# Mutating a nanobody against tetratricopeptide repeat protein 12

The target is tetratricopeptide repeat protein 12 from aphids (Aphididae).

Target sequence, possibly a single domain: MSNLHMGDDGEFEESMRKVNLIGGIIKDLSSQNEAKSRIGMLRAEELLGDGEKSWDESSLKTVQNGTTINRKAFEDLGKPKDEIPSDAAGFMAHVERDAKQRSEAKKKEIKRSDYLKTMGNFEYRKGNYEKALIYFNQAIDVRKDSCVLFTNRALTKINLGLMDEVVSDCDRALHLNDRSLNAVLYKAEALWELGDTRAAEDLLETALKTHSDQTKRIQDYRNKLSCSR

Starting nanobody: QVKLEESGGGLVQAGGSLRLSCAASGRTFGIADMGWFRQTPGKERELVAAILAGDDSTHYADSVKGRFTISRDNAKSTVYLQMNSLKPEDTAVYYCAAGLEGELKWYWGPGTQVTVSS

Backbone model:
């Protein structure tokens, strides 16, 4: 029931995000998987605001304050006096202002997601896969329609040994772009490592037919998987 | 594809300065993360400095902060590493690296030797 209080809804949503964040950290810390436990430690350190994290955390806080501004801009859009057009020109001006505000909010989401993706790529390329995963998670939280974010997260999870989580990221990526070769290859690797070598081989055979200009890359990948078992 | 060509290496006395250059070719220079790595025999490559595509933010290894400066000149498709107050410990092969958007691997240059004599 959203009819209780508009301001209370905003505070409740923020409190629920904090509870869900802390719950996720606790789950990761409690995991028997070493990579998940290390990710939990990094997330806990980020939440507690240690010195090294503070400059990354300050950047994210600044962007999150901008996201909070998006919520407040949404509330300003709802002000009654701005919603009462008195003539056709006044109505069209209101509609145009509304559309411009929504466009600016979307641009801010894309910019924040692109920043987080860039930081994730940088950490991944340094071999800091746990930090990279945190950045890609944050980027996906902001923007859920980017195939590249899901394939980047999937590859990061492969390097962390989190194979049971890779398939869903690849499936989400393939939903967004059914031509994504990276999503197919990463899904095949995860299935192979999980023991479903038939499903993995079927994916690679299909990829050879649908991506005929990438045959060398697909065969090199297949060979890599066979040697790793 | 991207091709990277380093220059500016050589022999220098401790306390001296060198400026490394990395000329990049290909359509991706302005949107690539660029970095300098170094490697001594028997050790893994280590990041020295990076400049990121989005906001040109810079990152440095602790061992070089305050002494090295990374910069880029998009008009010349070139990234630079200004190395001041050089120490014998800075002796290594220095590699330019590019991280293209949408790919999670580095593209490497052939490297340039820097030797700092005591």
């Amino acid at each position: 029931m959203s009819n209780l209080h508009m301001g209370d809804d905003g505070e409740f949503e923020e409190s629920m995000r904090k509870v869900n964040l802390i719950g996720g950290i606790i789950k990761d810390l409690s995991s028997q998987n070493e990579a998940k436990s290390r990710i939990g430690m990094l997330r806990a350190e980020e939440l507690l605001g240690d010195g090294e994290k503070s400059w990354d955390e300050s950047s994210l806080k600044t962007v999150q304050n901008g996201t909070t501004i998006n919520r407040k801009a949404f509330e300003d859009l709802g002000k009654p006096k701005d919603e009462i057009p008195s003539d056709a020109a006044g109505f069209m001006a209101h509609v145009e202002r509304d559309a411009k505000q929504r466009s600016e909010a979307k641009k801010k989401e894309i910019k924040r997601s692109d920043y987080l993706k860039t930081m994730g790529n940088f950490e991944y390329r340094k071999g800091n896969y746990e930090k990279a995963l945190i950045y890609f998670n944050q980027a996906i939280d902001v923007r859920k329609d980017s195939c590249v974010l899901f394939t980047n997260r999937a590859l990061t999870k492969i390097n962390l040994g989190l194979m049971d989580e890779v398939v869903s990221d690849c499936d989400r990526a393939l939903h967004l772009n059914d031509r994504s070769l990276n999503a197919v290859l990463y899904k095949a690797e995860a299935l192979w490592e999980l023991g479903d070598t038939r499903a993995a081989e079927d994916l690679l055979e299909t990829a050879l037919k649908t991506h005929s200009d990438q045959t060398k890359r697909i065969q090199d990948y297949r060979n890599k998987l066979s040697c790793s078992r | 594809q991207v091709k990277l060509e380093e220059s500016g290496g050589g022999l220098v006395q401790a306390g001296g300065s060198l400026r490394l250059s990395c000329a990049a070719s290909g359509r991706t220079f302005g949107i690539a993360d660029m970095g300098w790595f170094r490697q001594t025999p028997g050790k893994e490559r280590e990041l020295v400095a990076a400049i990121l595509a989005g906001d040109d933010s810079t990152h440095y290894a602790d061992s070089v902060k305050g002494r090295f400066t990374i910069s880029r000149d998009n008009a010349k498709s070139t990234v630079y590493l200004q190395m001041n107050s050089l120490k014998p410990e800075d002796t290594a092969v220095y590699y330019c690296a590019a991280g293209l958007e949408g790919e999670l691997k580095w593209y490497w240059g052939p490297g340039t030797q820097v030797t700092v004599s005591s």

All structures and binding outcomes described here come from computation, not from measurement.

## Trial 1: G54I and K105R

Together, G54I in CDR2 and K105R in CDR3 are predicted to improve binding. The starting nanobody cannot be placed reliably on the target, whereas the variant rests I54 against target D114, Y115 and T118. Binder R105 only grazes target R125. Isoleucine supplies a nonpolar surface that glycine lacks, a plausible benefit, although this trial cannot separate the mutations. The variant becomes the working design.

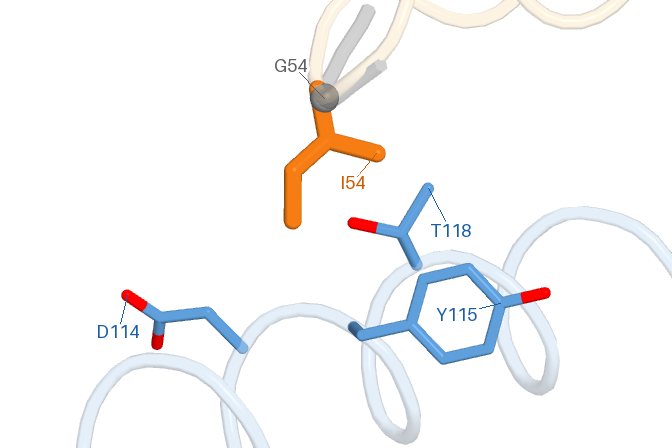
G54I beside target D114, Y115 and T118, with the old residue in gray, the new in orange and the target's residues in blue. Each close-up shows one of several predicted models, with close polar atoms joined by dashes; only those that persist from model to model count as bonds in the text.

## Trial 2: D33N and H59W

With D33N in CDR1 and H59W in CDR2, the nanobody ranks far lower. In the working design, D33 forms a salt bridge with target R125, and H59 lies against target F122. The variant has no dependable binding mode. Asparagine removes the charge that pairs with arginine, and tryptophan may crowd the surface around F122, so either could be responsible. Neither is kept.

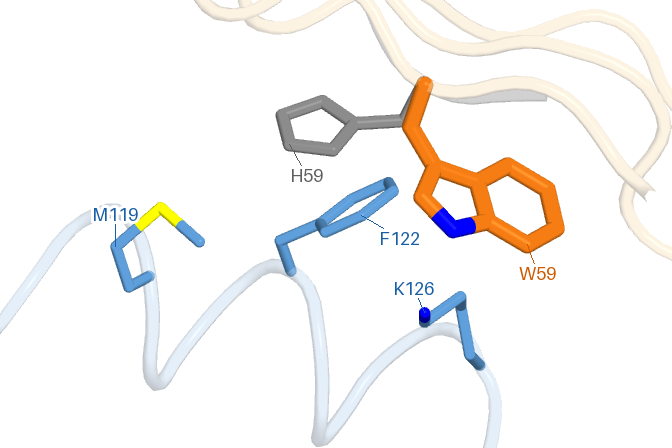
H59W overlaid on the earlier design's pose, with target M119, F122 and K126.

## Trial 3: A50L and L52A

The CDR2 pair A50L and L52A outperforms the working design in silico by a wide margin. Where A50 meets only target F122, L50 also reaches target R125 and K126, whose long side chains offer nonpolar stems. The smaller A52 still touches F122.

The nanobody shifts as well. Its D33 settles against target F122 and R125, and its H59 against target K126. Meanwhile, binder L47 leaves F122, I54 leaves target D114, and E101 loses a salt bridge to target K117. Moving bulk from position 52 to 50 may seat CDR2 more snugly on the helix. Both mutations are carried forward.

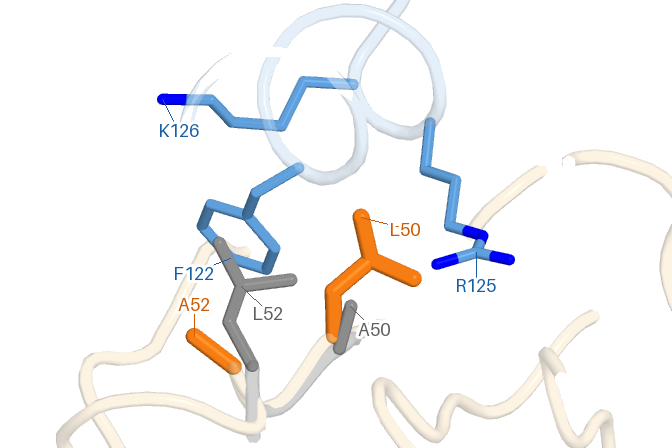
A50L and L52A with target F122, R125 and K126, the old binder overlaid on the new pose.

## Trial 4: R105S

R105S is predicted to be harmless, leaving the rank about the same. Binder R105 lies against target R217, bringing like charges together. Serine gives up that contact and just brushes target R125. Backbone hydrogen bonds appear from binder G102 to target N152 and from binder L104 to R125, while binder D33 leaves target F122. Lost contact and relieved repulsion may roughly cancel. The working design retains R105.

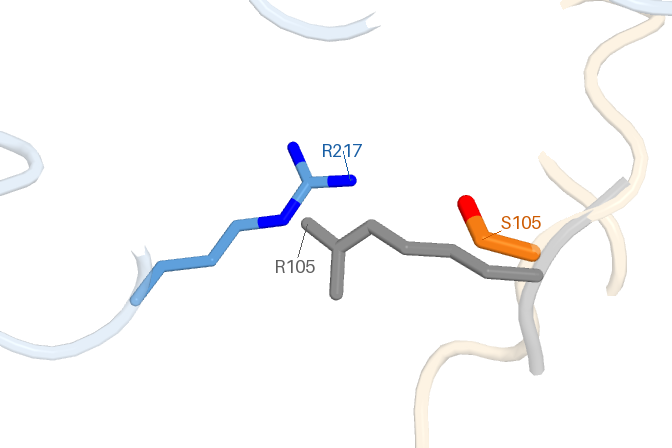
R105S beside target R217.

## Trial 5: L100F and R105M

Combining L100F and R105M in CDR3 is predicted to impair binding. Position 100 hydrogen-bonds to target R125 through its backbone with either side chain, and the aromatic ring gains no contact. Methionine, like serine, leaves target R217 and only skims R125. Since serine is tolerated, suspicion falls on F100, but the contacts do not explain the decline. Both mutations are dropped.

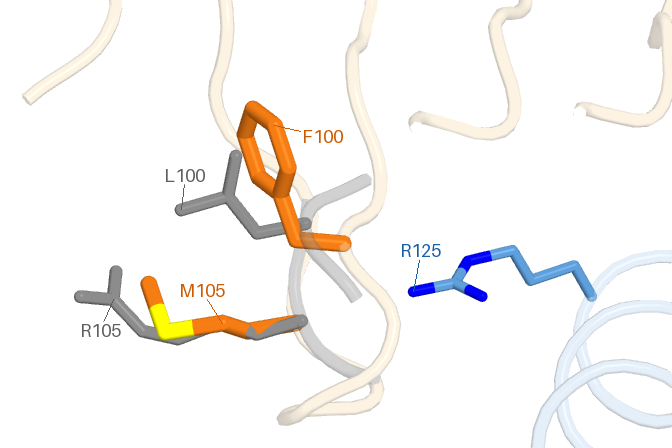
L100F and R105M with target R125, the old binder overlaid on the new pose.

## Trial 6: L104W and W106E

The variant carrying L104W and W106E in CDR3 ranks far worse. In the working design, L104 nestles among target N121, Y124, F136, N152 and L155, while W106 leans on target R125. After mutation, no reliable complex emerges. Tryptophan may be too large for the leucine's pocket, and glutamate, despite its complementary charge, cannot offer arginine a broad aromatic face. The working design stands.

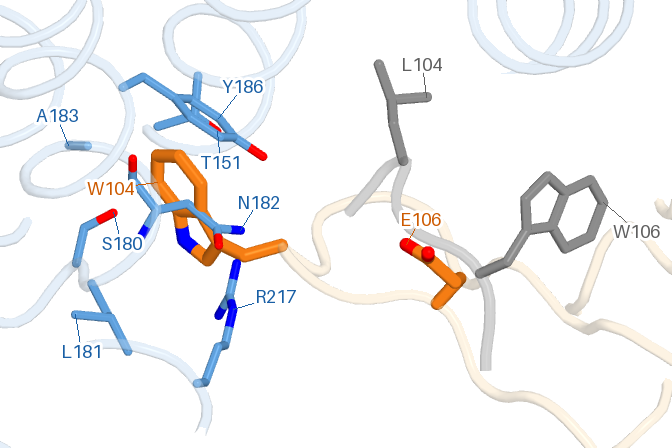
L104W and W106E overlaid on the earlier design's pose, with target T151, S180, L181, N182, A183, Y186 and R217.

## Trial 7: L50F and L104I

L50F with L104I is predicted to be very harmful. Binder L50 normally covers target F122, R125 and K126, and binder L104 fills the pocket by target Y124 and F136, but this variant's placement is uncertain. Both replacements remain hydrophobic, which suggests a problem of shape: phenylalanine is larger and flatter, and isoleucine branches closer to the backbone. Both leucines stay.

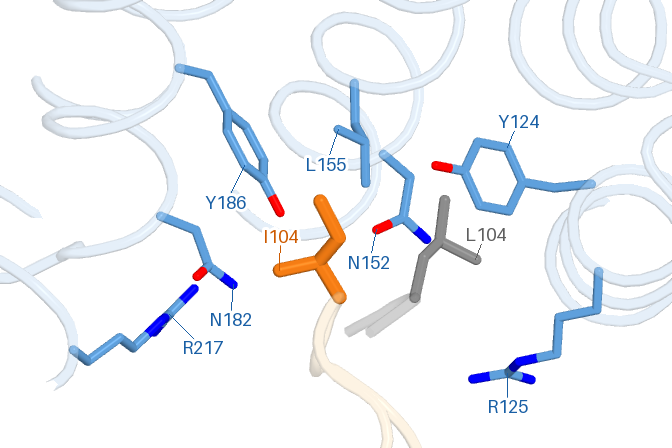
L104I overlaid on the earlier design's pose, with target Y124, R125, N152, L155, N182, Y186 and R217.

## Trial 8: L100Y and L104I

Paired with L100Y, L104I again underperforms severely in silico. Binder I104 touches the same pocket residues as leucine and adds a backbone hydrogen bond to target R125, while Y100 preserves its own. Farther away, binder D33 loses target F122 and binder I54 loses target Y115. The repeated decline casts doubt on isoleucine, though it is never tested alone. Neither mutation is adopted.

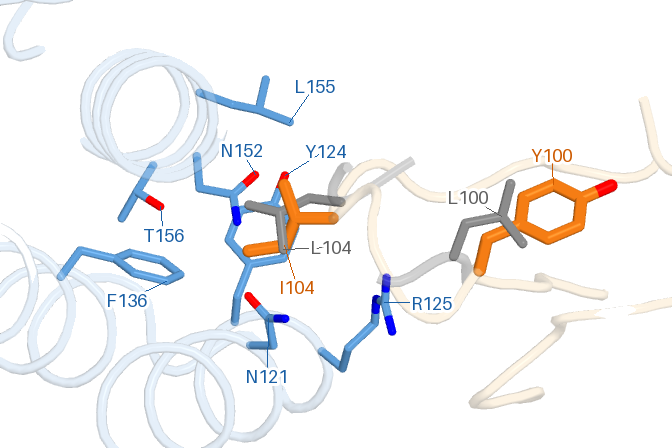
L100Y and L104I with target N121, Y124, R125, F136, N152, L155 and T156.

## Trial 9: A52K and E103G

Introducing A52K and E103G makes the design rank far lower. Binder K52 trades alanine's contact with target F122 for a salt bridge to target D114 and a hydrogen bond to target T118, and the nanobody sits differently. In CDR3, G103 keeps the backbone bond to target R125 but loses glutamate's hydrogen bond to target N182. The altered placement or a more flexible loop may outweigh the new polar contacts. The pair is discarded.

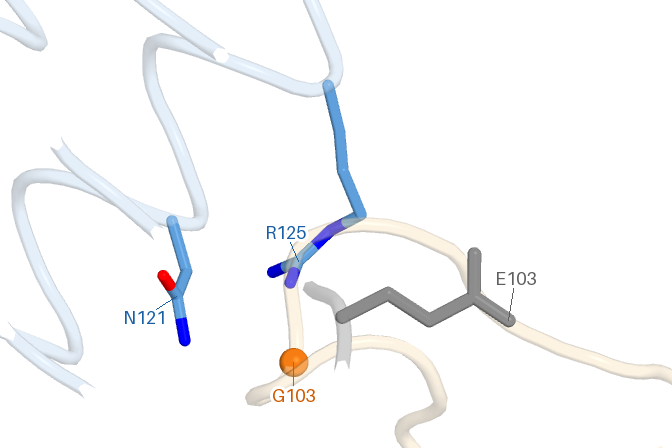
E103G with target N121 and R125, the old binder overlaid on the new pose.

## Trial 10: G99D and L100Q

The neighboring CDR3 mutations G99D and L100Q are predicted to be harmful. Binder D99 turns a glancing contact with target R125 into a salt bridge, but Q100 loses the backbone bond to that arginine. Binder H59 gains target F122, and the binder's G102 backbone bonds to target N121 and N152. However, binder D33 no longer rests on F122 or R125, and L50 leaves target K126. A new partner for R125 may disturb its existing ones. The working design is unchanged.

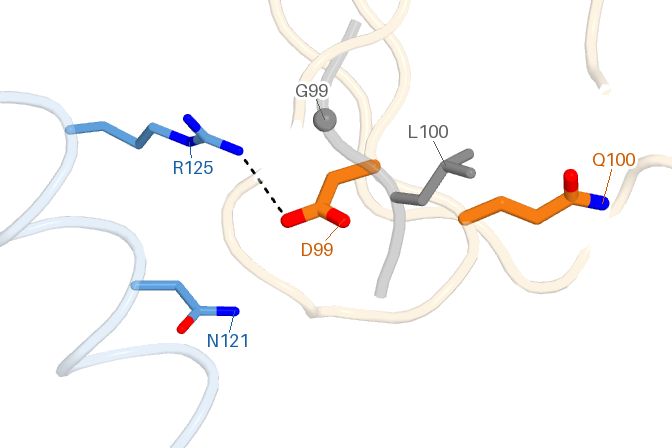
G99D and L100Q with target N121 and R125.

## Trial 11: E101D

On its own, E101D ranks higher. Binder E101 only brushes target K117 and N121, and the shorter aspartate is similarly peripheral, near target V148. The clearer change is along the CDR3 backbone, where G102 gains hydrogen bonds to target N121 and N152, and L104 to target R125. Aspartate may help the loop settle, although similar bonds appear in trials 4 and 10 without a net benefit. D101 joins the working design.

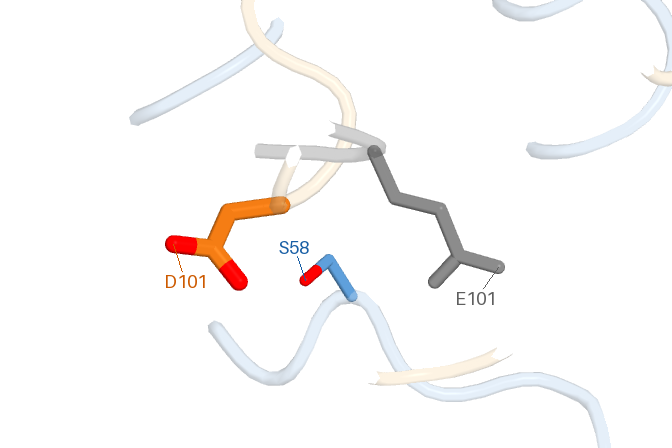
E101D with target S58.

## Trial 12: F29V

F29V in CDR1 is predicted to impair binding. Neither residue makes lasting contact with the target, so the interface offers no direct explanation. Phenylalanine here often supports CDR1 from within, a role that the smaller valine may fill poorly. F29 is retained.

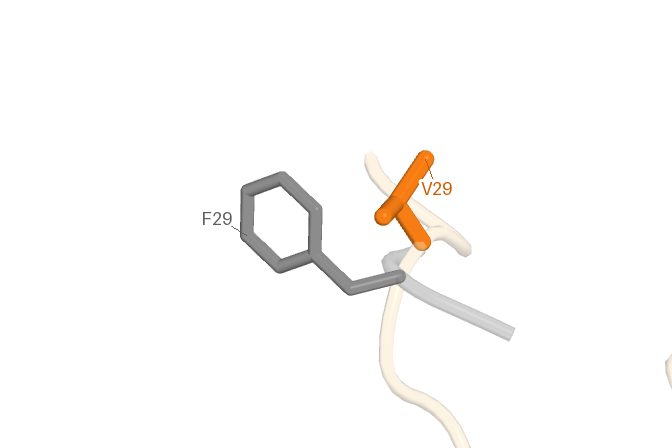
F29V, the old binder overlaid on the new pose, with no target residue near enough to draw.

## Trial 13: A52L and I54G

Restoring the starting residues through A52L and I54G gives a design that ranks far worse. Binder L52 touches target F122 just as alanine does, but G54 abandons isoleucine's contacts with target Y115, T118 and M119. Binder L50 also loses target K126. Uncovering this largely nonpolar patch is a likely cost, and bulk at 52 may add to it. Neither reversion is kept.

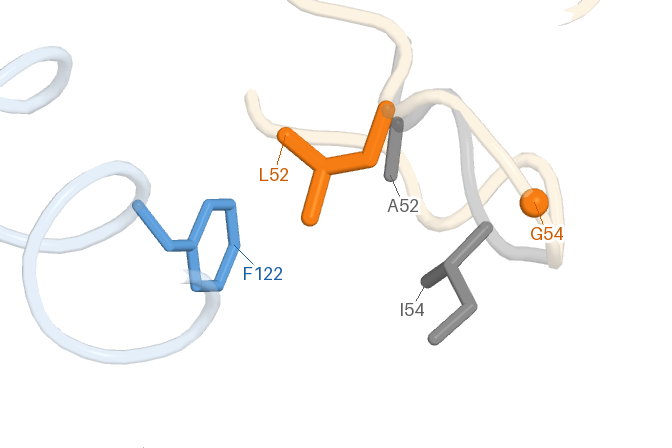
A52L and I54G with target F122, the old binder overlaid on the new pose.

## Trial 14: F29A and I54R

The combination of F29A and I54R underperforms in silico. Binder R54 holds on to target T118 but not Y115 or M119, and position 29 remains off the interface. Binder L100 regains its backbone bond to target R125, while the bonds acquired in trial 11 disappear. Arginine may suit the patch poorly, but shrinking F29 is already unfavorable alone, so the cause is unresolved. F29 and I54 stay.

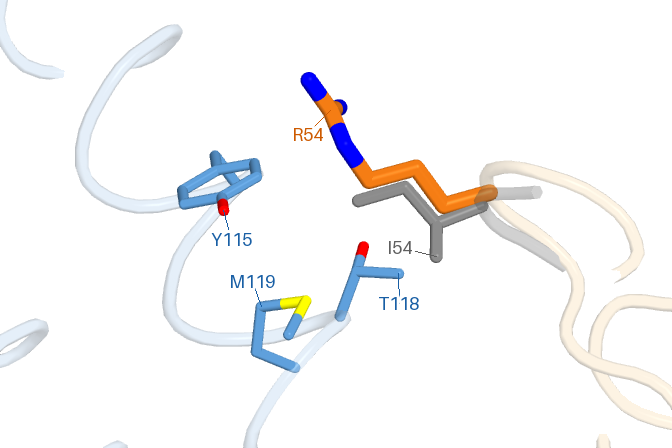
I54R with target Y115, T118 and M119.

## Trial 15: R105D

The charge reversal R105D ranks lower. It replaces the like-charge contact with target R217 by a salt bridge and adds a hydrogen bond to target N182, while binder E103 gains contact with target V148. These apparently favorable changes do not explain the result. The working design keeps R105.

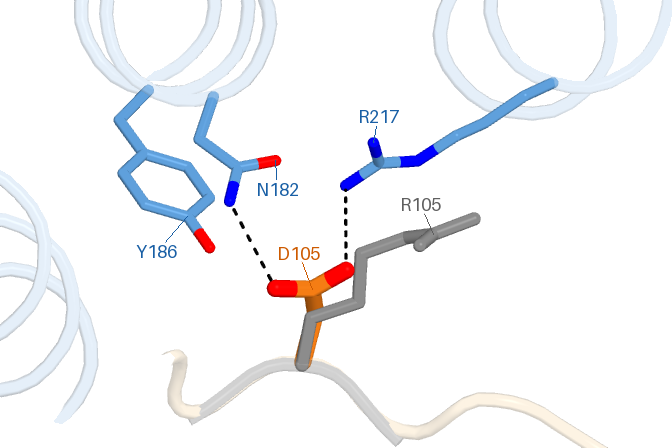
R105D with target N182, Y186 and R217.

## The design with A50L, L52A, G54I, E101D and K105R

The best design overall is that of trial 11, which ranks far higher than the start and has a confidently predicted interface.

Final sequence: QVKLEESGGGLVQAGGSLRLSCAASGRTFGIADMGWFRQTPGKERELVALIAAIDDSTHYADSVKGRFTISRDNAKSTVYLQMNSLKPEDTAVYYCAAGLDGELRWYWGPGTQVTVSS

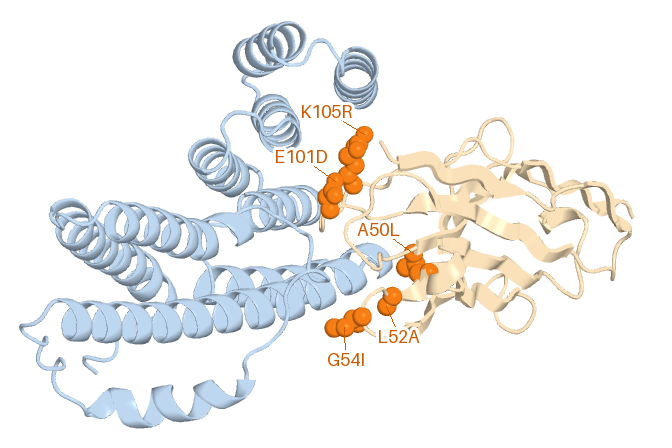
The final complex, with the target in pale blue, the binder in pale orange and side chains that differ from the start as orange spheres.

## What this target wants from a binder

The predictions favor a nonpolar CDR2 against the target's helical surface: leucine at 50 over target F122, R125 and K126, a small alanine at 52 beside F122, and isoleucine at 54 on target Y115, T118 and M119. Binder H59 adds contact with K126.

Target R125 is the hub, engaged by the binder's acidic D33, aromatic W106 and CDR3 backbone. Within CDR3, the favored arrangement puts L104 in the pocket lined by target Y124, F136 and L155, bonds G102 to target N121 and N152, and bonds E103 to target N182. Aspartate is preferred to glutamate at 101, and serine does about as well as arginine at 105.

The predictions argue against shrinking binder F29 or placing aspartate at 105. Less certainly, because the evidence comes from paired mutations, they disfavor replacing L100 or L104, enlarging 50 or 52 further, and giving up D33, I54 or W106. An added salt bridge is no guarantee of progress: the variants that introduce one at 52, 99 or 105 all rank lower.